# Side-chain swaps in a nanobody against YahA

The target is YahA from Enterobacteriaceae: MENHAKFVATEILNQLGGNRFIAMTGAKNFACFDENGESGLCFRLPSNFAMKGINLVKIKLTFSDTYLVTFSRVRGATVKEISKFDNIYCDQLECLFNEQTGLATRL

The starting nanobody, numbered sequentially along its chain: EVQVVESGGGLVQPGGSLRLSCAASGFIFNPRINAIAWYRQAPGNQHERVAIIYGDGYTQYPDSVKGRFTISRDNAKNTGYLQMNSLKSEDTAVYYCARRNGIGASRSGAEYWGQGTQVTVSS

The predicted pose of the binder on its target:
Amino acid sequence: MENHAKFVATEILNQLGGNRFIAMTGAKNFACFDENGESGLCFRLPSNFAMKGINLVKIKLTFSDTYLVTFSRVRGATVKEISKFDNIYCDQLECLFNEQTGLATRL
Amino acid sequence: EVQVVESGGGLVQPGGSLRLSCAASGFIFNPRINAIAWYRQAPGNQHERVAIIYGDGYTQYPDSVKGRFTISRDNAKNTGYLQMNSLKSEDTAVYYCARRNGIGASRSGAEYWGQGTQVTVSS
């Protein structure tokens, strides 16, 4: 279970662009998770980088073989969901991230 | 050219067993991330995924077949298997193997499908 969550999270990061994604966006504090058999990746963005104060991103591989992507703003102990998208295909992740955060993932 | 070929289908009585094989040839990008899935389709129905095995060996099954179907893979032979036990008439369908280099579906990426193998469960 935990090994599979790490496997899934690693592949999601690769689909986002791996080291290029990190360099372009400042993404940090990567963690894997598992929610009732659906595994995924979550990570933070630097303060004031993204639009709408987005600084927490969660990407979950659902049983439909697509992603559920959640963009949130964390301030102290408060978490506010800014947007959430289901049925996202792996080749849509970069575009969705760019649209929601305003951050470029490629030069 | 990548080719995916299913085999092992046939006619079997209720309660019987079959073992399907999914052989692939040609260029396969990375077996560590290549997922193998089995789908079935009965006439008039949409595809139903009945098993998936990921590159790390993790498997998932819907409740309709859990405990009766077992997916496995032999990466050295580039072949996936579906062991189907305790077959029911409701399992009658064409079974398709699908392979892709990725853990999630892709709109523009290629999924490689075989032509299907018929499984008929009938007394």
């Amino acid at each position: 279970m935990e090994n599979h969550a790490k496997f899934v999270a690693t592949e999601i990061l690769n689909q986002l662009g791996g080291n290029r994604f990190i360099a372009m966006t400042g993404a940090k504090n990567f963690a894997c998770f598992d929610e009732n058999g659906e595994s995924g990746l979550c990570f933070r963005l630097p303060s004031n980088f993204a639009m709408k104060g987005i600084n927490l991103v969660k990407i979950k591989l659902t049983f439909s073989d697509t992603y559920l992507v959640t963009f949130s703003r964390v301030r102290g102990a408060t978490v506010k969901e800014i947007s959430k998208f289901d049925n996202i295909y792996c080749d849509q992740l970069e575009c969705l991230f760019n649209e929601q955060t305003g951050l470029a993932t490629r030069l | 050219e990548v080719q995916v070929v299913e085999s092992g289908g046939g006619l079997v009585q209720p309660g019987g067993s079959l073992r399907l094989s999914c052989a692939a040839s040609g260029f396969i990008f990375n077996p560590r991330i290549n997922a193998i899935a089995w789908y079935r389709q009965a006439p008039g129905n949409q595809h139903e995924r009945v098993a998936i095995i990921y590159g790390d060996g993790y498997t998932q099954y819907p409740d309709s077949v859990k405990g009766r179907f077992t997916i496995s893979r032999d990466n050295a032979k580039n072949t996936g298997y579906l062991q189907m036990n305790s077959l029911k008439s409701e399992d009658t369908a064409v079974y398709y193997c699908a392979r892709r280099n990725g853990i999630g579906a892709s709109r523009s990426g290629a999924e490689y499908w075989g032509q299907g193998t018929q499984v008929t469960v009938s007394s």

All structures and effects on binding are computed, and none has been tested experimentally.

## Aspartate 56 to methionine, arginine 107 to glutamine

The Met56/Gln107 variant's predicted affinity sinks far below the running best, the starting nanobody. Originally, binder Asp56 hydrogen-bonds to target His4, and binder Arg107 rests against target Tyr89 and Gln92. The variant cannot be placed reliably, so its contacts offer no explanation.

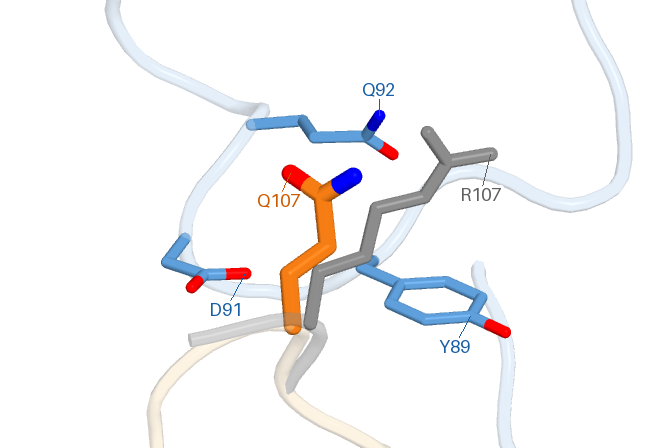
Arginine 107 to glutamine near target Tyr89, Asp91 and Gln92, with the old side chain gray, the new orange and the target's residues blue. Throughout, dashed lines are the polar contacts of just the one model drawn; the text counts only contacts that most of the models share.

## Aspartate 56 to valine

Predicted affinity with Val56: a steep decline from the running best. Valine still touches target Phe7 but loses aspartate's hydrogen bond and packing with target His4, suggesting that this histidine needs a polar partner.

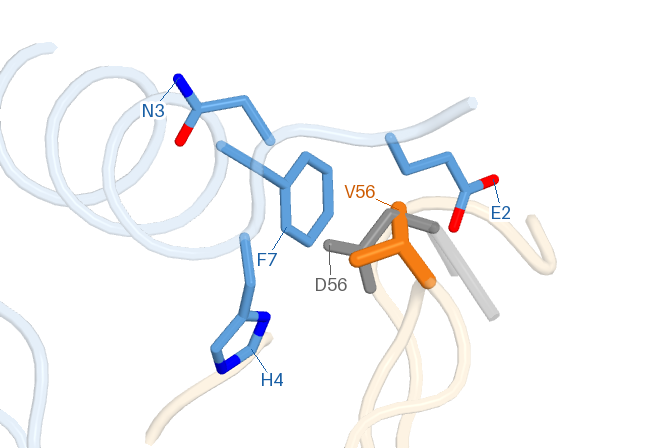
Aspartate 56 to valine near target His4 and Phe7.

## Arginine 107 to tyrosine, serine 108 to asparagine

For Tyr107 with Asn108, modeled binding shows rough parity with the running best, which stays. Tyrosine lies against target Tyr89 and Gln92 as arginine does, and both positions keep their backbone hydrogen bonds to target Asp91. Serine's side-chain bond to Asp91 disappears, perhaps offset by a new one from binder Tyr39 to target Asp65.

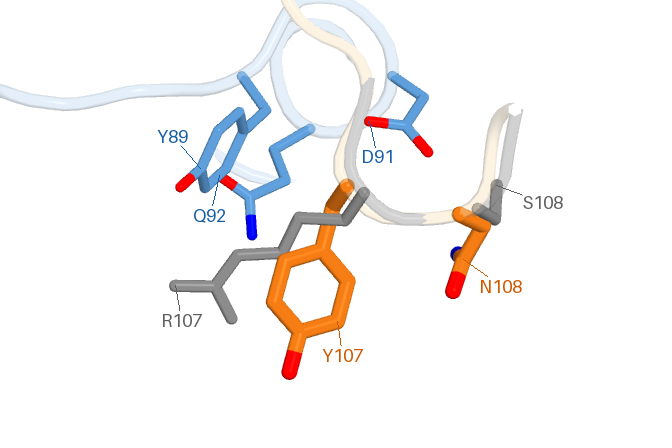
Arginine 107 to tyrosine and serine 108 to asparagine near target Tyr89, Asp91 and Gln92.

## Isoleucine 33 to leucine, tyrosine 58 to arginine

The Leu33/Arg58 variant's affinity is expected to fall far below the running best. Beforehand, binder Ile33 touches target Glu11 and binder Tyr58 leans on target His4. No trustworthy binding arrangement emerges afterward, leaving the cause open.

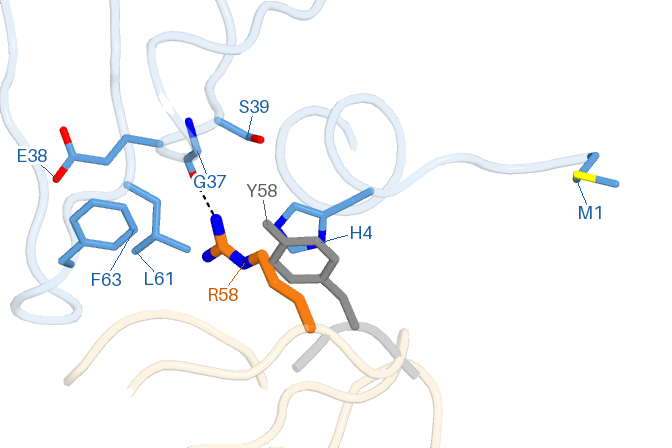
Tyrosine 58 to arginine near target Met1, His4 and Phe63.

## Glycine 104 to histidine

Computed affinity with His104: a decline from the running best. Glycine only grazes the target, whereas histidine reaches target Glu11 and Leu61 and adds a backbone hydrogen bond to Gln15. However, binder Ala105 loses its backbone bond to target Asp65, and binder Ser106 its bond to target Asp91. The ring may push its neighbors out of place.

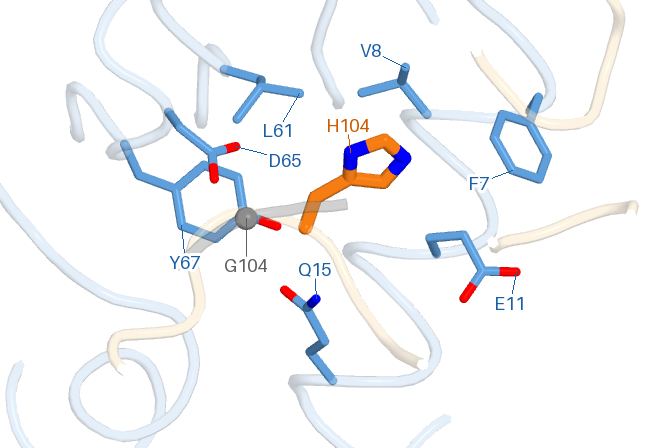
Glycine 104 to histidine near target Glu11, Gln15 and Leu61.

## Aspartate 56 to asparagine, glutamine 60 to tryptophan

For Asn56 with Trp60, the binding prediction is a loss relative to the running best. Packing against target Phe7 and Phe63 survives, but position 56 no longer hydrogen-bonds to target His4, nor position 60 to the backbone of target Gly37. Either loss could matter.

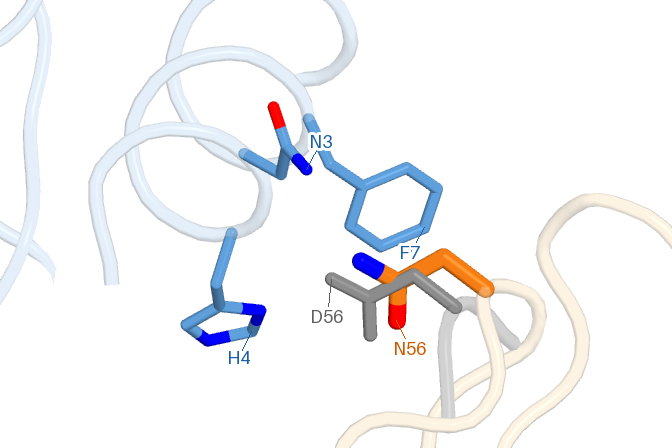
Aspartate 56 to asparagine near target Asn3, His4 and Phe7.

## Tyrosine 54 to valine, serine 106 to phenylalanine

The Val54/Phe106 variant's modeled affinity drops far below the running best. Valine keeps tyrosine's contact with target His4, while phenylalanine trades serine's hydrogen bond to target Asp91 for packing against Cys90. Backbone bonds from binder Ala105 and Arg107 to target Asp65 and Asp91 also vanish. Bulk at 106 may disturb the loop, though neither swap is tested alone.

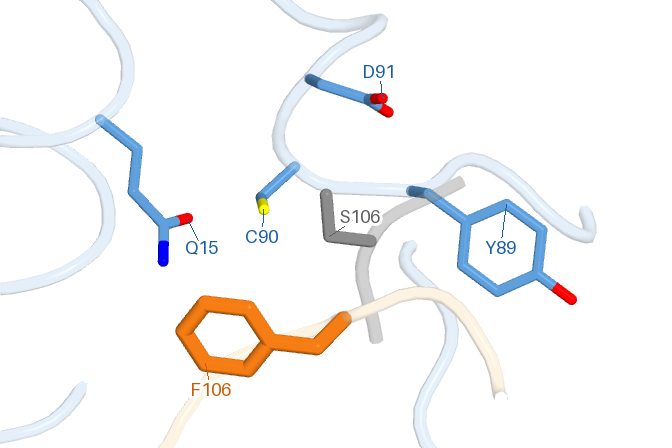
Serine 106 to phenylalanine near target Cys90 and Asp91.

## Tyrosine 58 to proline, serine 106 to isoleucine

Expected affinity with Pro58 and Ile106: a large decline from the running best. Isoleucine cannot replace serine's hydrogen bond to target Asp91 and only brushes Tyr89 and Cys90. Proline still meets target His4, but the nanobody shifts and its Asp56 loses hold of that histidine. Both swaps plausibly contribute.

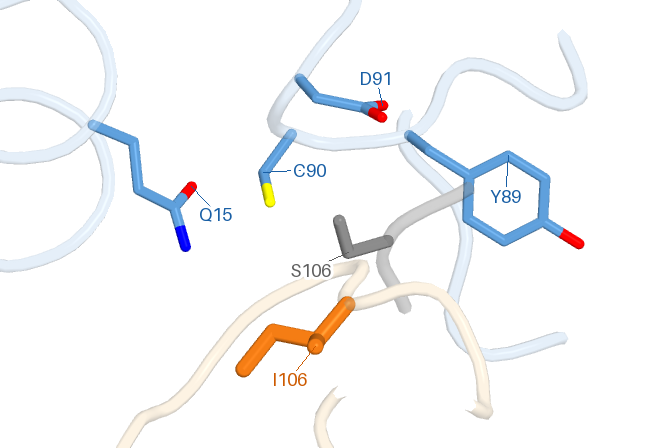
Serine 106 to isoleucine near target Tyr89, Cys90 and Asp91.

## Glycine 104 to alanine

For Ala104, computed binding shows a gain over the running best. The added methyl group settles against target Tyr67, which glycine scarcely reaches, and binder Tyr39 gains a hydrogen bond to target Asp65. Alanine appears to fill a small space without the disruption seen with histidine. This swap is carried forward.

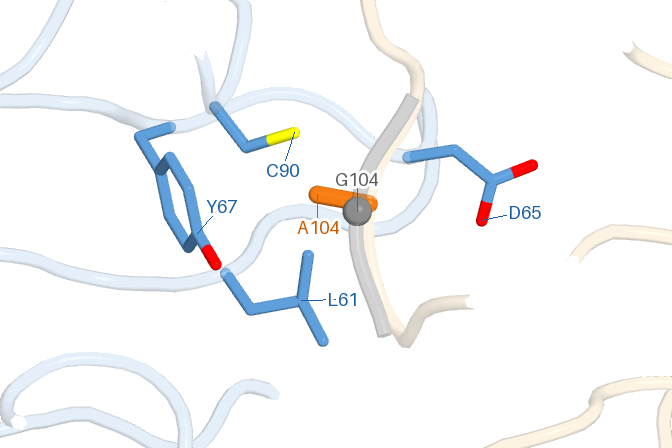
Glycine 104 to alanine near target Asp65 and Tyr67.

## Alanine 105 to arginine, alanine 110 to glycine

The Arg105/Gly110 variant's predicted affinity rises above the running best. Arginine retains alanine's backbone hydrogen bonds to target Asp65 and Cys90 and its contact with Tyr89, and adds packing against Asp65 and Thr66. A long, positive side chain plausibly suits this acidic spot. Binder position 110 has no lasting target contact either way, though an indirect effect is possible. Both swaps are kept.

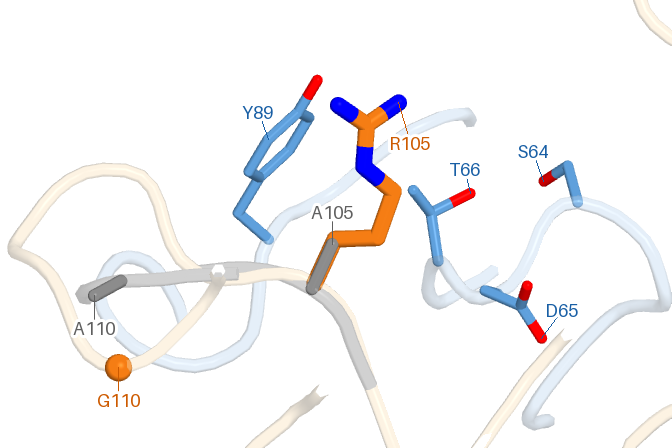
Alanine 105 to arginine and alanine 110 to glycine, with target Asp65, Thr66 and Tyr89.

## Tyrosine 58 to glutamine, arginine 105 to asparagine

Modeled affinity with Gln58 and Asn105: a decline from the running best. Asparagine preserves the backbone bonds but gives up arginine's packing against target Asp65, Thr66 and Tyr89. Glutamine still touches target His4, though losing the aromatic ring may also cost something.

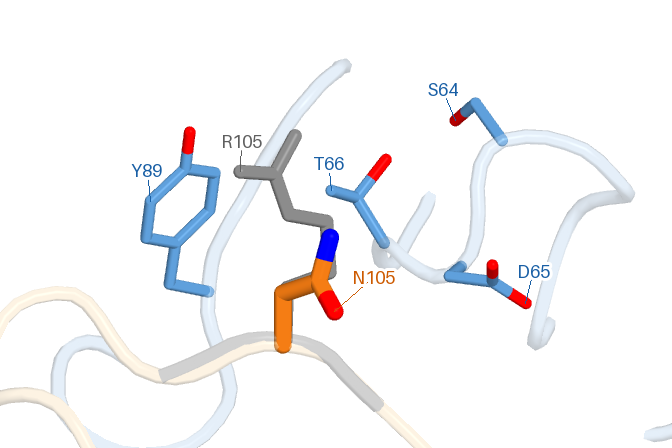
Arginine 105 to asparagine near target Asp65, Thr66 and Tyr89.

## Isoleucine 103 to tryptophan, arginine 105 to serine

For Trp103 with Ser105, predicted binding shows a heavy loss relative to the running best. Tryptophan keeps target Phe7 and Val8 and reaches His4, but abandons Glu11 and Leu61, suggesting a poor fit in isoleucine's largely hydrophobic site. Serine adds a hydrogen bond to the backbone of target Asp65 yet loses packing there and on Thr66. Either swap could be responsible.

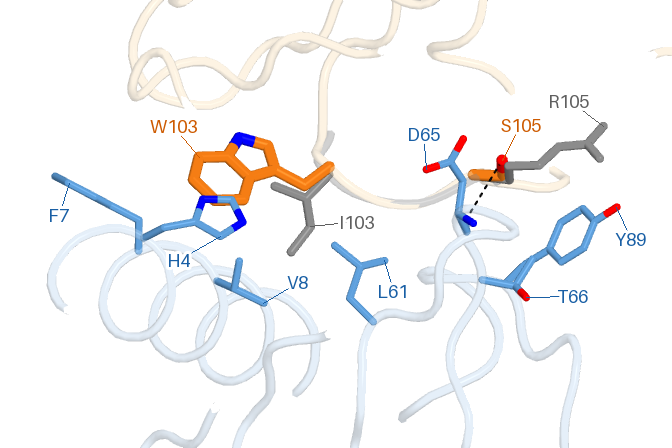
Isoleucine 103 to tryptophan and arginine 105 to serine near target Phe7, Val8 and Asp65.

## Arginine 100 to glutamate

The Glu100 variant's affinity is expected to sink below the running best. Arginine's salt bridge with target Asp65 gives way to neighboring negative charges. That change likely outweighs a new hydrogen bond from binder Arg105 to target Tyr89.

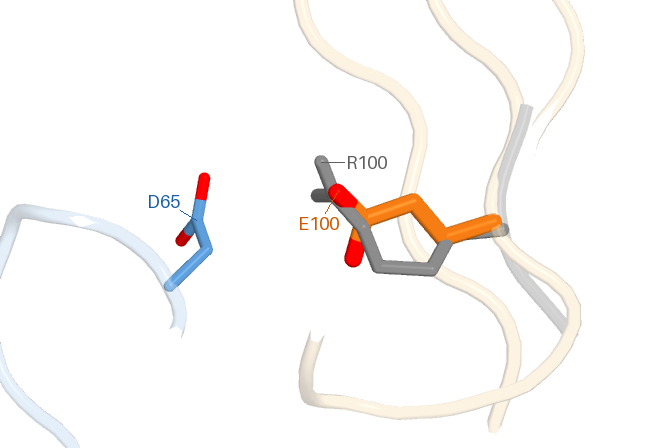
Arginine 100 to glutamate near target Asp65.

## Tyrosine 58 to arginine, alanine 104 to glutamate

Computed affinity with Arg58 and Glu104: a decline from the running best. Arginine maintains contact with target His4. Glutamate keeps target Tyr67, touches Cys90 and hydrogen-bonds to Gln15, but binder Arg105 and Arg107 lose backbone bonds to target Cys90 and Asp91. As with histidine, crowding at 104 is plausible, although Arg58 may share the blame.

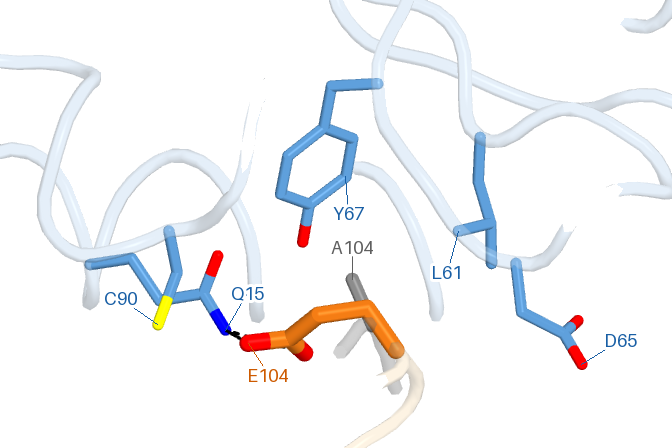
Alanine 104 to glutamate near target Gln15, Tyr67 and Cys90.

## Arginine 107 to phenylalanine

For Phe107, modeled binding is about level with the running best, so arginine stays. Packing against target Tyr89 and Gln92 and the backbone bond to Asp91 all persist. As the tyrosine variant also suggests, positive charge seems dispensable here.

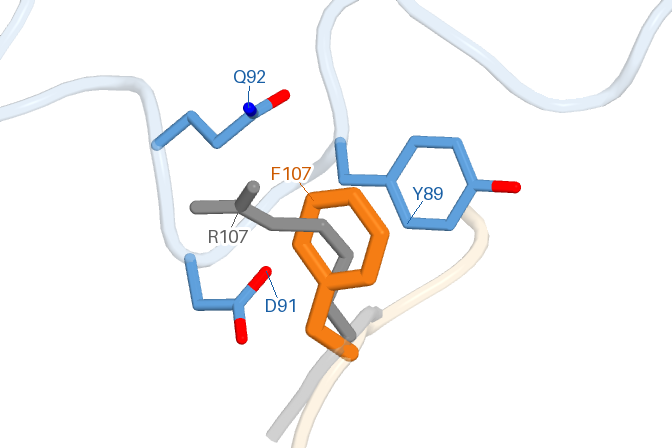
Arginine 107 to phenylalanine near target Tyr89, Asp91 and Gln92.

## Asparagine 34 to leucine

The Leu34 variant's predicted affinity climbs above the running best. Asparagine has no persistent target contact, whereas leucine takes over from binder Ile33 against target Glu11. It may cover the glutamate's hydrocarbon stem better, though this exchange alone does not clearly explain the gain. The swap is kept.

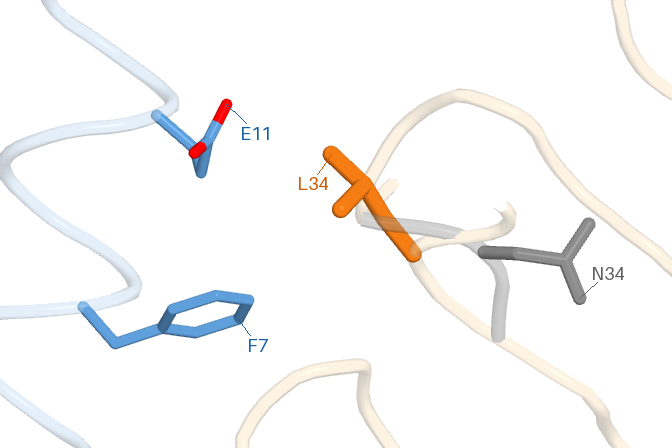
Asparagine 34 to leucine near target Phe7 and Glu11.

## What YahA wants from a binder

The best design overall carries Leu34, Ala104, Arg105 and Gly110, and is predicted to bind far better than the start: EVQVVESGGGLVQPGGSLRLSCAASGFIFNPRILAIAWYRQAPGNQHERVAIIYGDGYTQYPDSVKGRFTISRDNAKNTGYLQMNSLKSEDTAVYYCARRNGIARSRSGGEYWGQGTQVTVSS

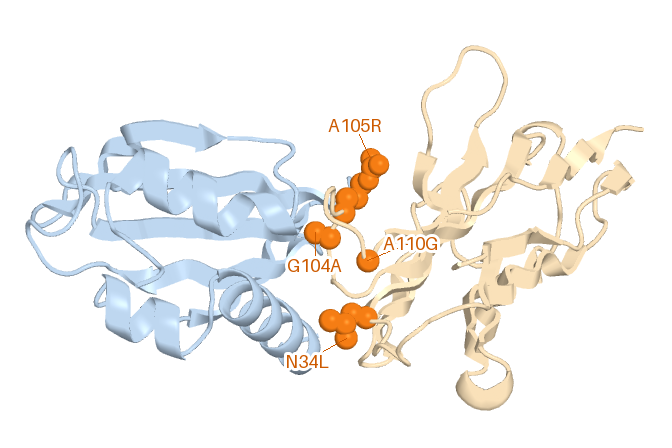
The final complex, with the target pale blue, the binder pale orange and side chains that differ from the start as orange spheres.

In the binder's CDR3 loop, the predictions favor aliphatic Ile103 against target Phe7, Val8 and Leu61, small Ala104 against target Tyr67, and long Arg105, tested alongside Gly110, against target Asp65. They also favor small, polar Ser106 facing target Asp91, and intact backbone bonds to target Asp65, Cys90 and Asp91. Binder position 107 accepts arginine or an aromatic ring.

Target Asp65 is best met with positive and polar groups, supplied by binder Arg49, Arg100 and Tyr39. Along the target's first helix, the favored binder offers hydrogen-bonding Asp56 and aromatic Tyr54 and Tyr58 to His4, and nonpolar Leu34 to Glu11. Binder Gln60 adds a hydrogen bond to the backbone of target Gly37.

The predictions argue against negative charge at binder position 100, a hydrophobic residue at 56 and bulk at 104. Paired swaps suggest similar caution about enlarging 103 or 106 and removing the rings at 54 or 58. In these models, extra contacts do not pay when they cost the loop its backbone hydrogen bonds.